# Side-chain changes in a minibinder for a bacterial stage 0 sporulation protein A homolog

Target, a bacterial stage 0 sporulation protein A homolog: MSVLMWEDDIGWCEKAEKELAKEGITVQEADSREALIRGIEKDTCLAAVISLEQLLEDVNGQEWKTELSDICKVSRIPVFLLSDCKEEKYELDALCAGAEDYFLKEKDIRIFLARLKKCLAKKKELGYSNTDYPDIYENFPVHQVQIDTEKILLTPKEAMVLHCFLHNRNEILSREAILTAAWGTHRPGCSRVVDTVVKQLRYKMKGTEYVIRSNYKIGYSMEKQ

Starting minibinder: GPLTPAERELALQYELEDLGMEIKDLLSDYFPGSDDPEVQRLNARTDEIMARYQAGQYKGKLEAWVAESRAIKARLQALA

In silico complex, binder last:
């Protein structure tokens, strides 16, 4: 479990890494805006932490609010700002742009980590959403599904394939359609990798009322048994 | 521990479904448009089994159809 960090203050980052390590959380460093965006898109981090000062240097001061808003709109993880700047206008603008919190670096870092932990616990609790199946709820960003009362942990590939079924109730999905939706442009050359993931999902869904059928010559469908 | 009857039935259903797909893959990969009478017979038999299975007409037949489909797969692999 990782936190993505775009902050060049080595001393602050080392303190943050030590405190996060006590919780079993590692830090992935971003050295640019582009690296930050790539890190957000990898879907391996729990939160992104952005230095306001780094953001201001990367863009001119008038554009930083727009840039922050654009980052927050595409981010599936909470975005936190760190800053040396005490001016309330910056804090207000950051929160309005979509930042989860605005933290002054002069304050005790353990306060920041407590706020981060509270946000992550709340996000995990509130992250479940409805699917096309009334008794199935999905926490897609953390690769979890709840079926009735049972929570099931999934690999990233299992979560992507199951997502296809959860949002296409009663449809038969071809292996090619599943491959395209779940693997995108980085798909392997053979759609039979879908079969392996379906077998893994079938195993994890044992004990539930749901089954994944192979429909001869057509594809896969999910149904309640 | 041994499977319950319901768990055993689901396992047989999944195996039959997977065999049908695997046989189709073998036919597509190694025998596209084949004139071989044996290949045509194995294909037609698989189509018949799977059509009846998908129509729900499998009570008392799952174990036999799984065994037959395993044999069909093995024979196609040997012919490939």

Everything said here about structure and binding comes from computational prediction, not measurement.

## 1. D25Q, N43D and Q54M

On the binder's first helix, D25 forms salt bridges with the target's R175 and R192. On its second, N43 grazes the target's Y216, while Q54 packs against N215 and Y216 and hydrogen-bonds to the latter's backbone. With all three swapped, predicted affinity falls sharply.

Q25 still reaches both arginines but lacks the charge for a salt bridge. M54 keeps only N215, and D43 has no steady partner. Lost charge pairing and the lost backbone bond could both contribute.

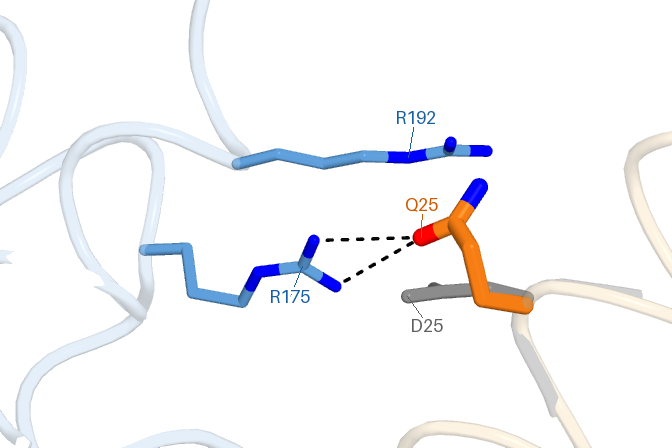
D25Q beside the target's R175 and R192, with the old side chain gray, the new one orange and target residues blue. Each close-up shows one of several predicted models, with close polar atoms joined by dashes; only those that persist from model to model count as bonds in the text.

## 2. Q13R, E17A, D29S and M50L

In the starting design, Q13 hydrogen-bonds to the target's R213, and E17 pairs with R202 and R213 while bonding to the S214 backbone. D29 pairs with the target's R192, and M50 rests on Y216. The predicted loss is large.

No reliable binding arrangement emerges. Removing two acids and adding an arginine probably suits this positively charged surface poorly.

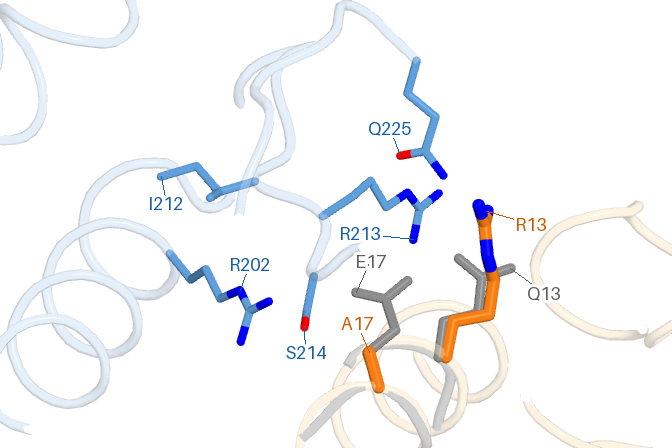
E17A and Q13R overlaid on the earlier pose, with the target's R202, R213 and S214.

## 3. L10I, Y14R and E17L

L10 lies against the target's V211. Y14 packs on R202 and V211 and hydrogen-bonds to the I212 backbone, one helical turn from E17 and its arginine partners. The modelled interaction gets much weaker.

The binder's placement becomes uncertain. Plausibly, R14 brings positive charge toward the target's R202 just as L17 removes the acid that balanced it.

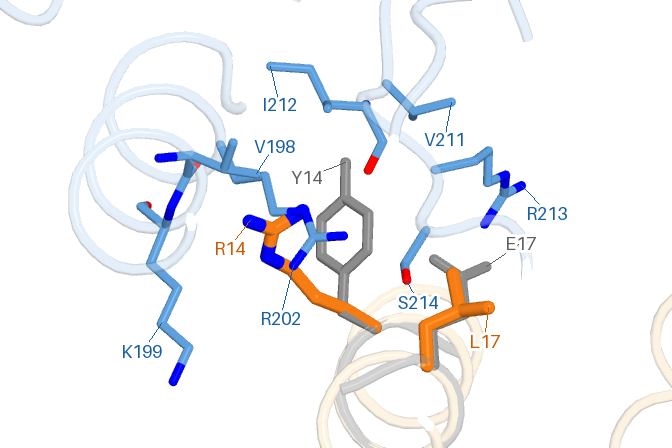
E17L and Y14R overlaid on the earlier pose, near the target's R202, V211 and R213.

## 4. Y14Q, D25W, N43H and Y53H

This variant replaces Y14, on the target's R202 and V211, and D25, which pairs with R175 and R192. N43 and Y53 only brush the target's Y216 and R213, respectively. The combination is predicted to be severely damaging.

The complex has no dependable geometry. Glutamine may offer V211 too little nonpolar surface, and tryptophan puts a bulky neutral ring where the arginines had an acid.

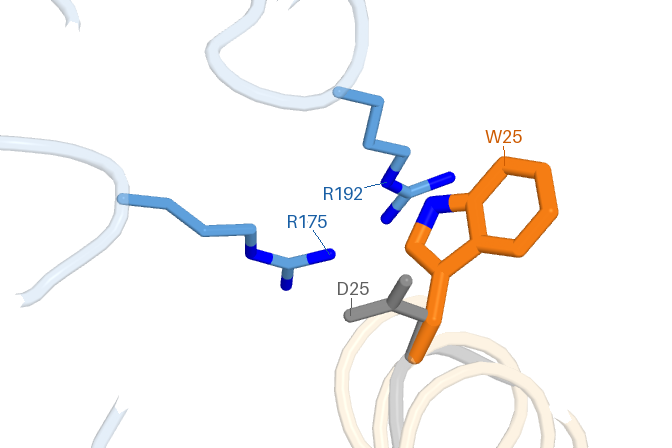
D25W overlaid on the earlier pose, beside the target's R175 and R192.

## 5. Q13E, Y14V, T46V and Q54Y

Q13 bonds to the target's R213, Y14 covers R202 and V211, and both T46 and Q54 lean on Y216. Predicted affinity falls.

Several new contacts look attractive: E13 forms a salt bridge with R213, and Y54 bonds to the backbone of S214 and Y216. However, V14 reaches only R202, V46 scarcely meets Y216, and E17 loses its bridge to R202. The added polar contacts may not repay the reduced packing.

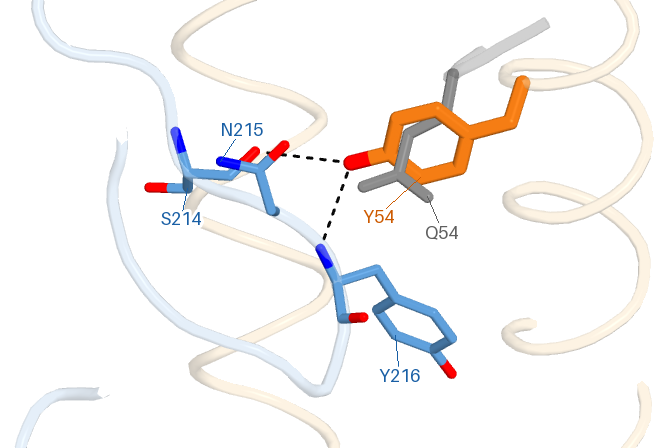
Q54Y with the target's S214, N215 and Y216.

## 6. L10A, Y14K and G20H

L10 and Y14 together cover the target's V211, while G20 sits just within reach of Y216. The result is a large predicted loss.

The model cannot place this binder with confidence. Alanine and lysine likely strip away much of the nonpolar cover on V211, and K14 would face the like charge of the target's R202.

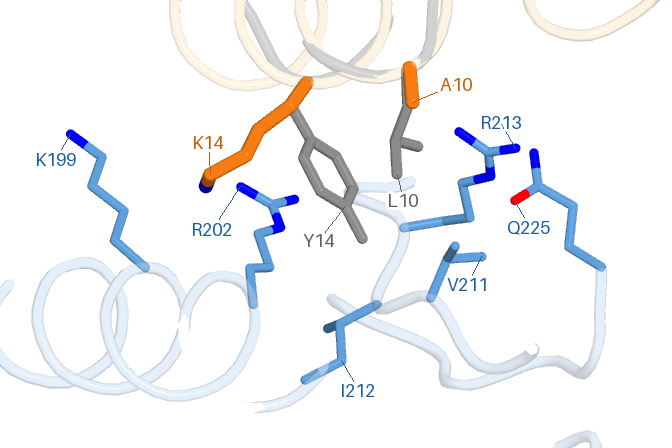
Y14K and L10A overlaid on the earlier pose, near the target's R202, V211 and R213.

## 7. D18E, D25L and D29N

All three aspartates make salt bridges to the target: D18 with R202, D25 with R175 and R192, and D29 with R192. Predicted affinity drops steeply.

No well-defined complex results. E18 preserves its charge, but L25 and N29 leave R192 without its acidic partners, which seems the likelier cause.

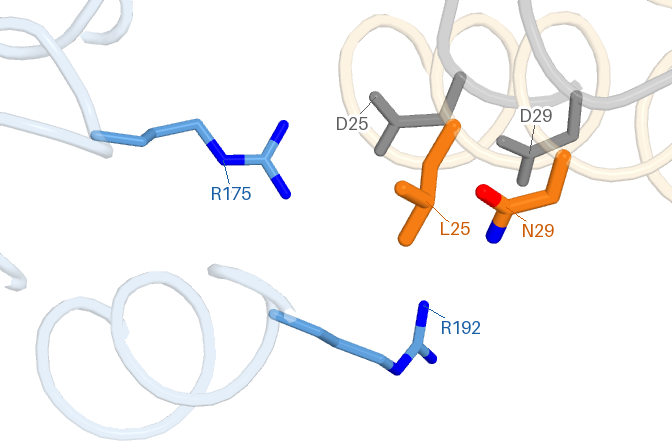
D25L and D29N with the target's R175 and R192.

## 8. E22D, D25G and D47H

E22 pairs with the target's K199, and D25 with R175 and R192. On the second helix, D47 hydrogen-bonds to the target's Y216 and pairs with K217. The modelled interaction becomes far weaker.

D22 retains the K199 bridge, but G25 makes no lasting contact and H47 only skims its former partners. Acids are thus lost from both helices, and glycine may also loosen the first.

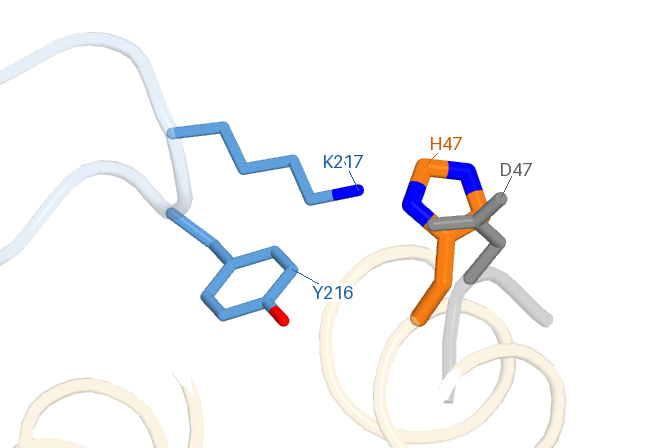
D47H beside the target's Y216 and K217.

## 9. L3P, K24N and L42M

L3, in a loop, and L42, on the second helix, have no steady contact with the target. K24 packs against the target's K217. These swaps are predicted to be advantageous, and the variant becomes the best design so far.

N24 still packs on K217, while P3 and M42 remain off the interface. No new contact from these residues explains the gain. Removing a positive charge beside a target lysine may help, though effects on the binder's own fold are also possible.

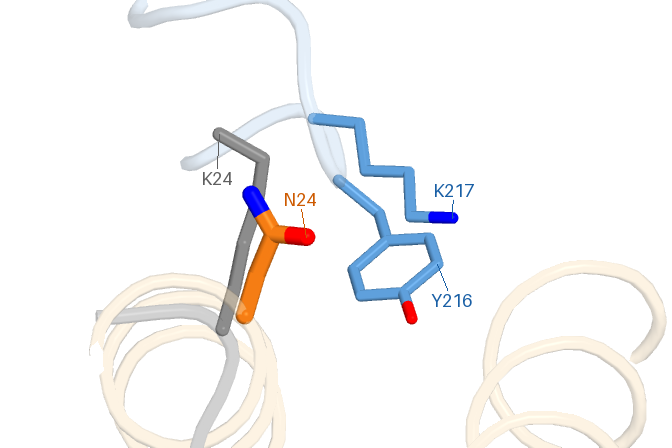
K24N beside the target's Y216 and K217.

## 10. E22G, D25E and Y53W

In the best design so far, which carries P3, N24 and M42, E22 pairs with the target's R192 and D25 with R175. Y53 grazes the target's R213. Predicted affinity falls a long way.

The binding geometry is left unresolved. G22 removes an acid and may destabilize the helix, while E25 keeps its charge but perhaps holds it too far out.

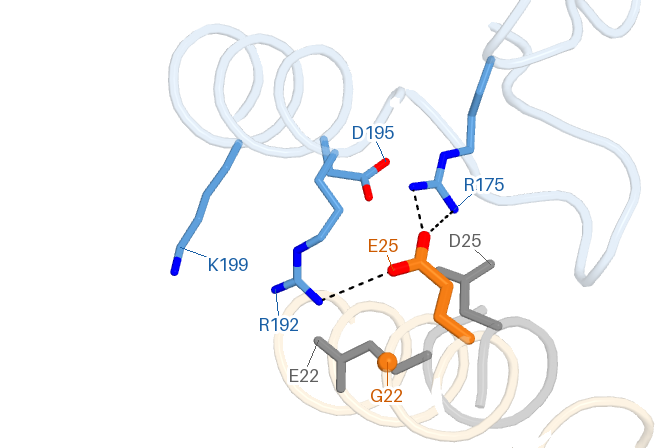
D25E and E22G with the target's R175, R192, D195 and K199.

## 11. Y14E, E17D and E22F

Y14 packs on the target's R202 and V211, E17 engages R202, R213 and S214, and E22 pairs with R192. Together the swaps bring a heavy predicted loss.

No trustworthy arrangement is found, although net charge is unchanged. Placement therefore seems to matter: E14 is a poor match for the target's V211, and the shorter D17 may not reach glutamate's partners.

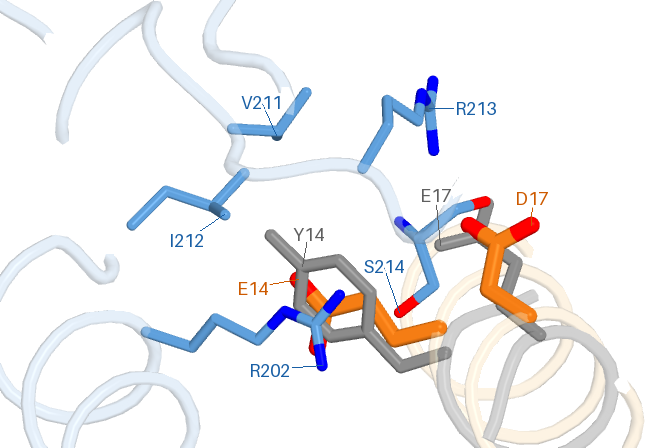
E17D and Y14E near the target's R202, V211, R213 and S214.

## 12. L10V, G20Y and Q54W

L10 rests on the target's V211. G20 lies at the edge of Y216, and Q54 now only brushes S214, N215 and Y216. The modelled interaction gets much weaker.

The binder finds no convincing position. Two large rings may crowd the target's Y216 loop, and valine offers V211 less reach than leucine.

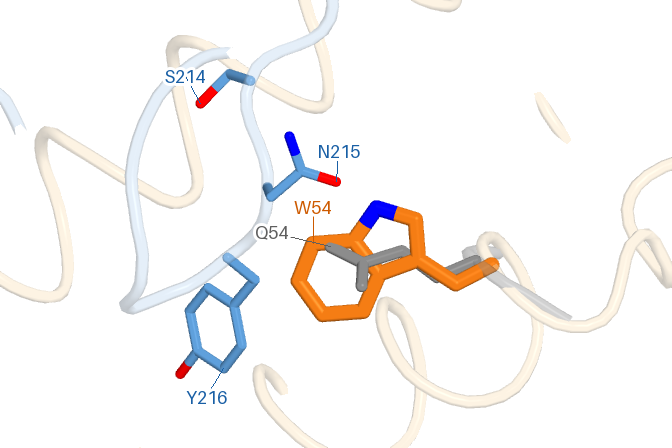
Q54W overlaid on the earlier pose, with the target's S214, N215 and Y216.

## 13. L10F, E22Q and Q54N

Here the swaps affect L10 on the target's V211, E22 in its bridge to R192, and the lightly engaged Q54. The set is predicted to be damaging.

F10 keeps V211 and extends to the target's Q225, but Q22 and N54 have no steady partners, and E17 loses its bridge to R202. Weaker charge pairing may outweigh the extra packing.

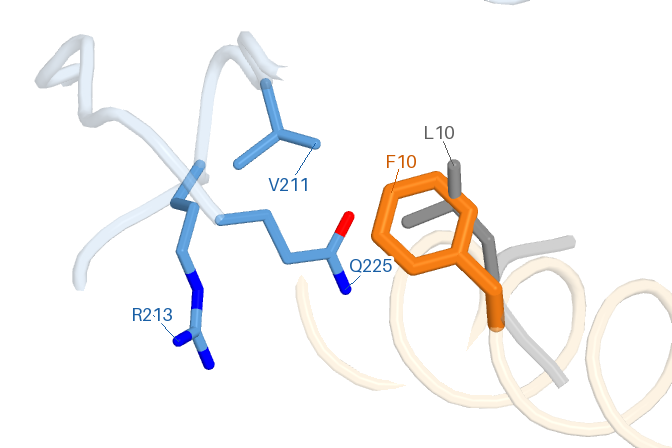
L10F with the target's V211, R213 and Q225.

## 14. L10F, E17S and E22F

L10 on the target's V211 and E22 on R192 are swapped again, now with E17, the partner of R202, R213 and S214. Predicted affinity falls sharply.

F10 again packs on V211 and Q225, and position 22 again loses contact. S17 merely rests on S214, without salt bridges or the backbone bond. The deeper loss than in the previous variant points toward E17, though other differences prevent a clean comparison.

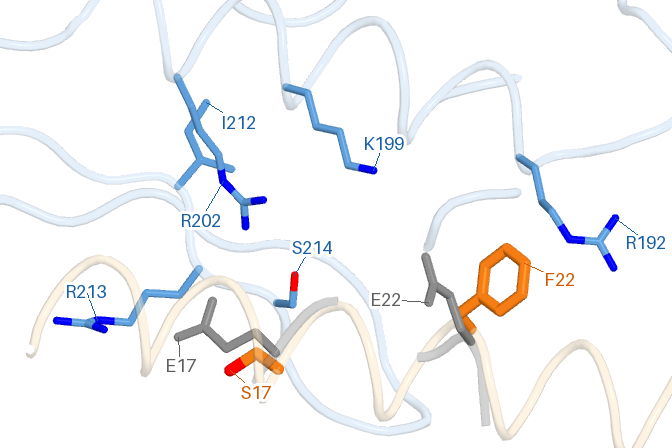
E17S and E22F with the target's R192, K199, R202, R213 and S214.

## 15. T4S, Y14L, N24D and R52Q

T4 and R52 make no steady target contact. Y14 packs on the target's R202 and V211 and bonds to the I212 backbone, while N24 lies against K217. The modelled interaction gets stronger, making this the best design so far.

L14 gives up the backbone bond but packs on R202, V211 and R213, and the binder's M21 gains contact with G219. D24 packs on K217 without a salt bridge, and S4 and Q52 stay off the interface. E17 loses its R202 bridge, so that pairing appears dispensable. Leucine's fit and the binder's more negative charge are both plausible causes.

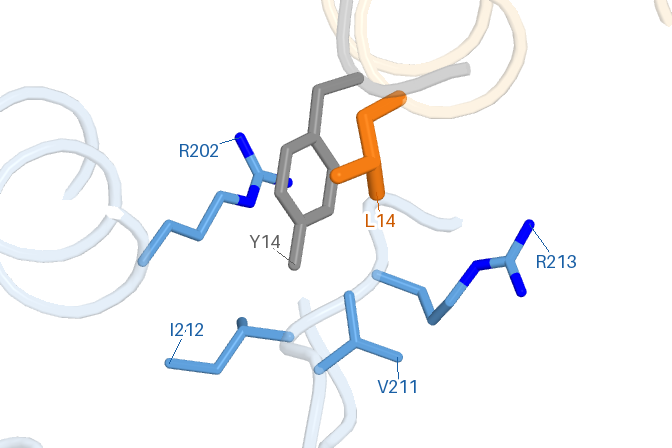
Y14L among the target's R202, V211, I212 and R213.

## 16. M21A, E22K and D25N

With S4, L14, D24 and Q52 carried forward, M21 nestles among the target's R175, S214, G219 and Y220. E22 pairs with K199, and D25 with R175 and R192. The predicted loss is severe.

No reliable complex is obtained. Alanine probably leaves a gap where methionine sat, while K22 reverses one favorable charge and N25 removes another.

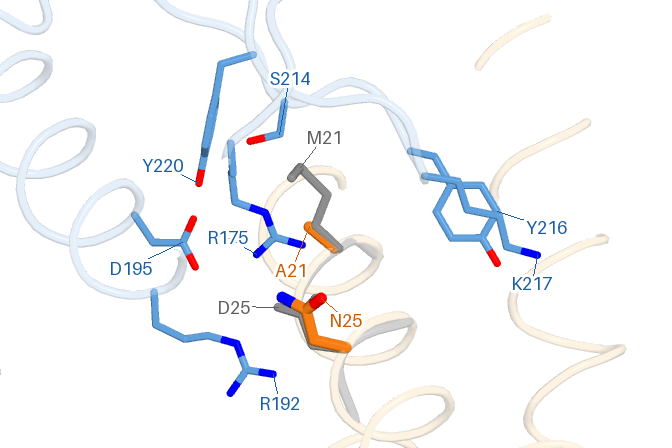
M21A and D25N overlaid on the earlier pose, with the target's R175, R192, S214 and Y220.

## 17. Q13M, G20N and D25E

Q13 hydrogen-bonds to the target's R213, G20 grazes Y216, and D25 bridges R175 and R192 despite lying near the target's acidic D195. Predicted affinity drops greatly.

E25 trades its salt bridges for a hydrogen bond to S191 and stays close to D195. M13 hardly meets R213, L10 leaves V211, and L14 leaves R202. N20 packs on Y216 and D24 gains a bridge to K217, but the helix appears to sit less well overall.

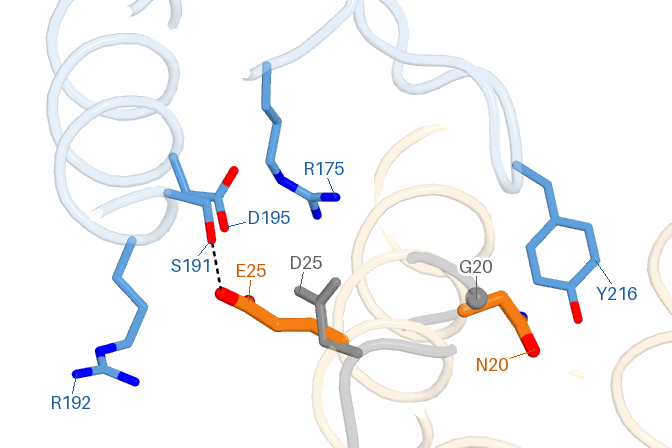
D25E and G20N with the target's R175, S191, R192, D195 and Y216.

## 18. E17Q, E22D, D24R and D25R

E17 engages the target's R213 and S214, E22 pairs with K199, D24 rests on K217, and D25 bridges R175 and R192. These swaps are predicted to be highly damaging.

The model settles on no clear arrangement. Repulsion is the likely reason, since the new arginines would face basic target residues and Q17 removes a further acid.

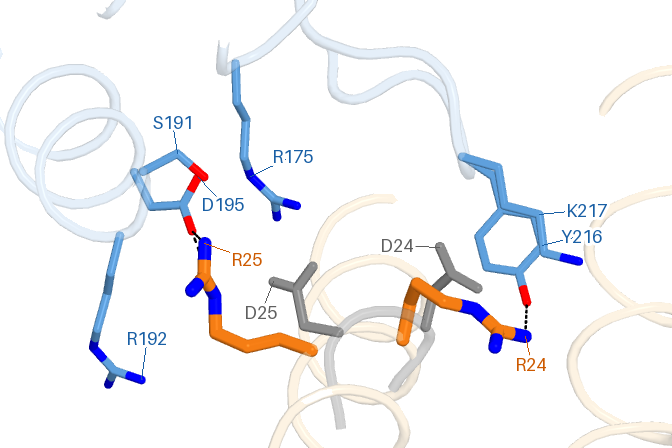
D25R and D24R near the target's R175, R192, D195 and K217.

## What the predictions favor

The best design overall is variant 15, which differs from the start by L3P, T4S, Y14L, K24D, L42M and R52Q. Its interface is modelled with confidence, and its predicted affinity is much higher than the starting design's.

Final minibinder: GPPSPAERELALQLELEDLGMEIDDLLSDYFPGSDDPEVQRMNARTDEIMAQYQAGQYKGKLEAWVAESRAIKARLQALA

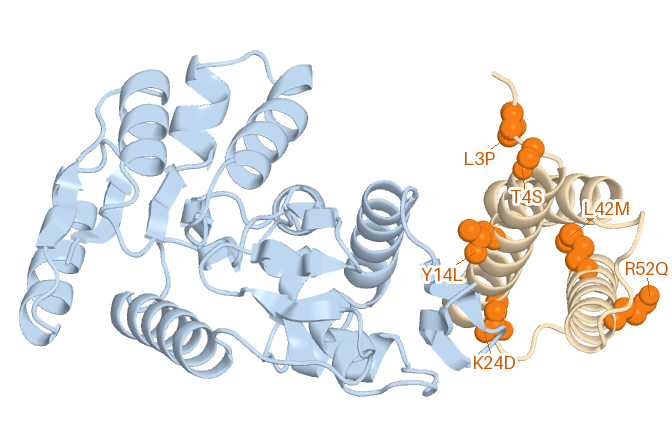
The whole final complex, with the target pale blue, the binder pale orange and side chains that differ from the start as orange spheres.

Since every variant combines swaps, preferences at single positions remain inferences. The predictions favor an acidic first helix matched to the target's basic residues: E17 for R213 and the S214 backbone, D18 for R202, E22 for K199, D25 for R175 and R192, and D29 for R192. Every variant that replaces E17 or D25 shows a large predicted loss, even when the charge is kept, so side-chain length probably matters too.

Among these acids, the predictions favor medium-sized nonpolar side chains, with L10 and L14 on the target's V211 and M21 against R175, G219 and Y220. The binder's Q13 and Y53 supply hydrogen bonds to R213. On the second helix, T46 and M50 pack on the target's Y216, while D47 bonds to it and pairs with K217.

Position 24 appears to suit a small neutral or acidic residue, and position 20 is best left as glycine on this evidence. The predictions disfavor positive charge on the binding face, charged or polar replacements at position 14, and removal of the acids that meet the target's arginines and lysines.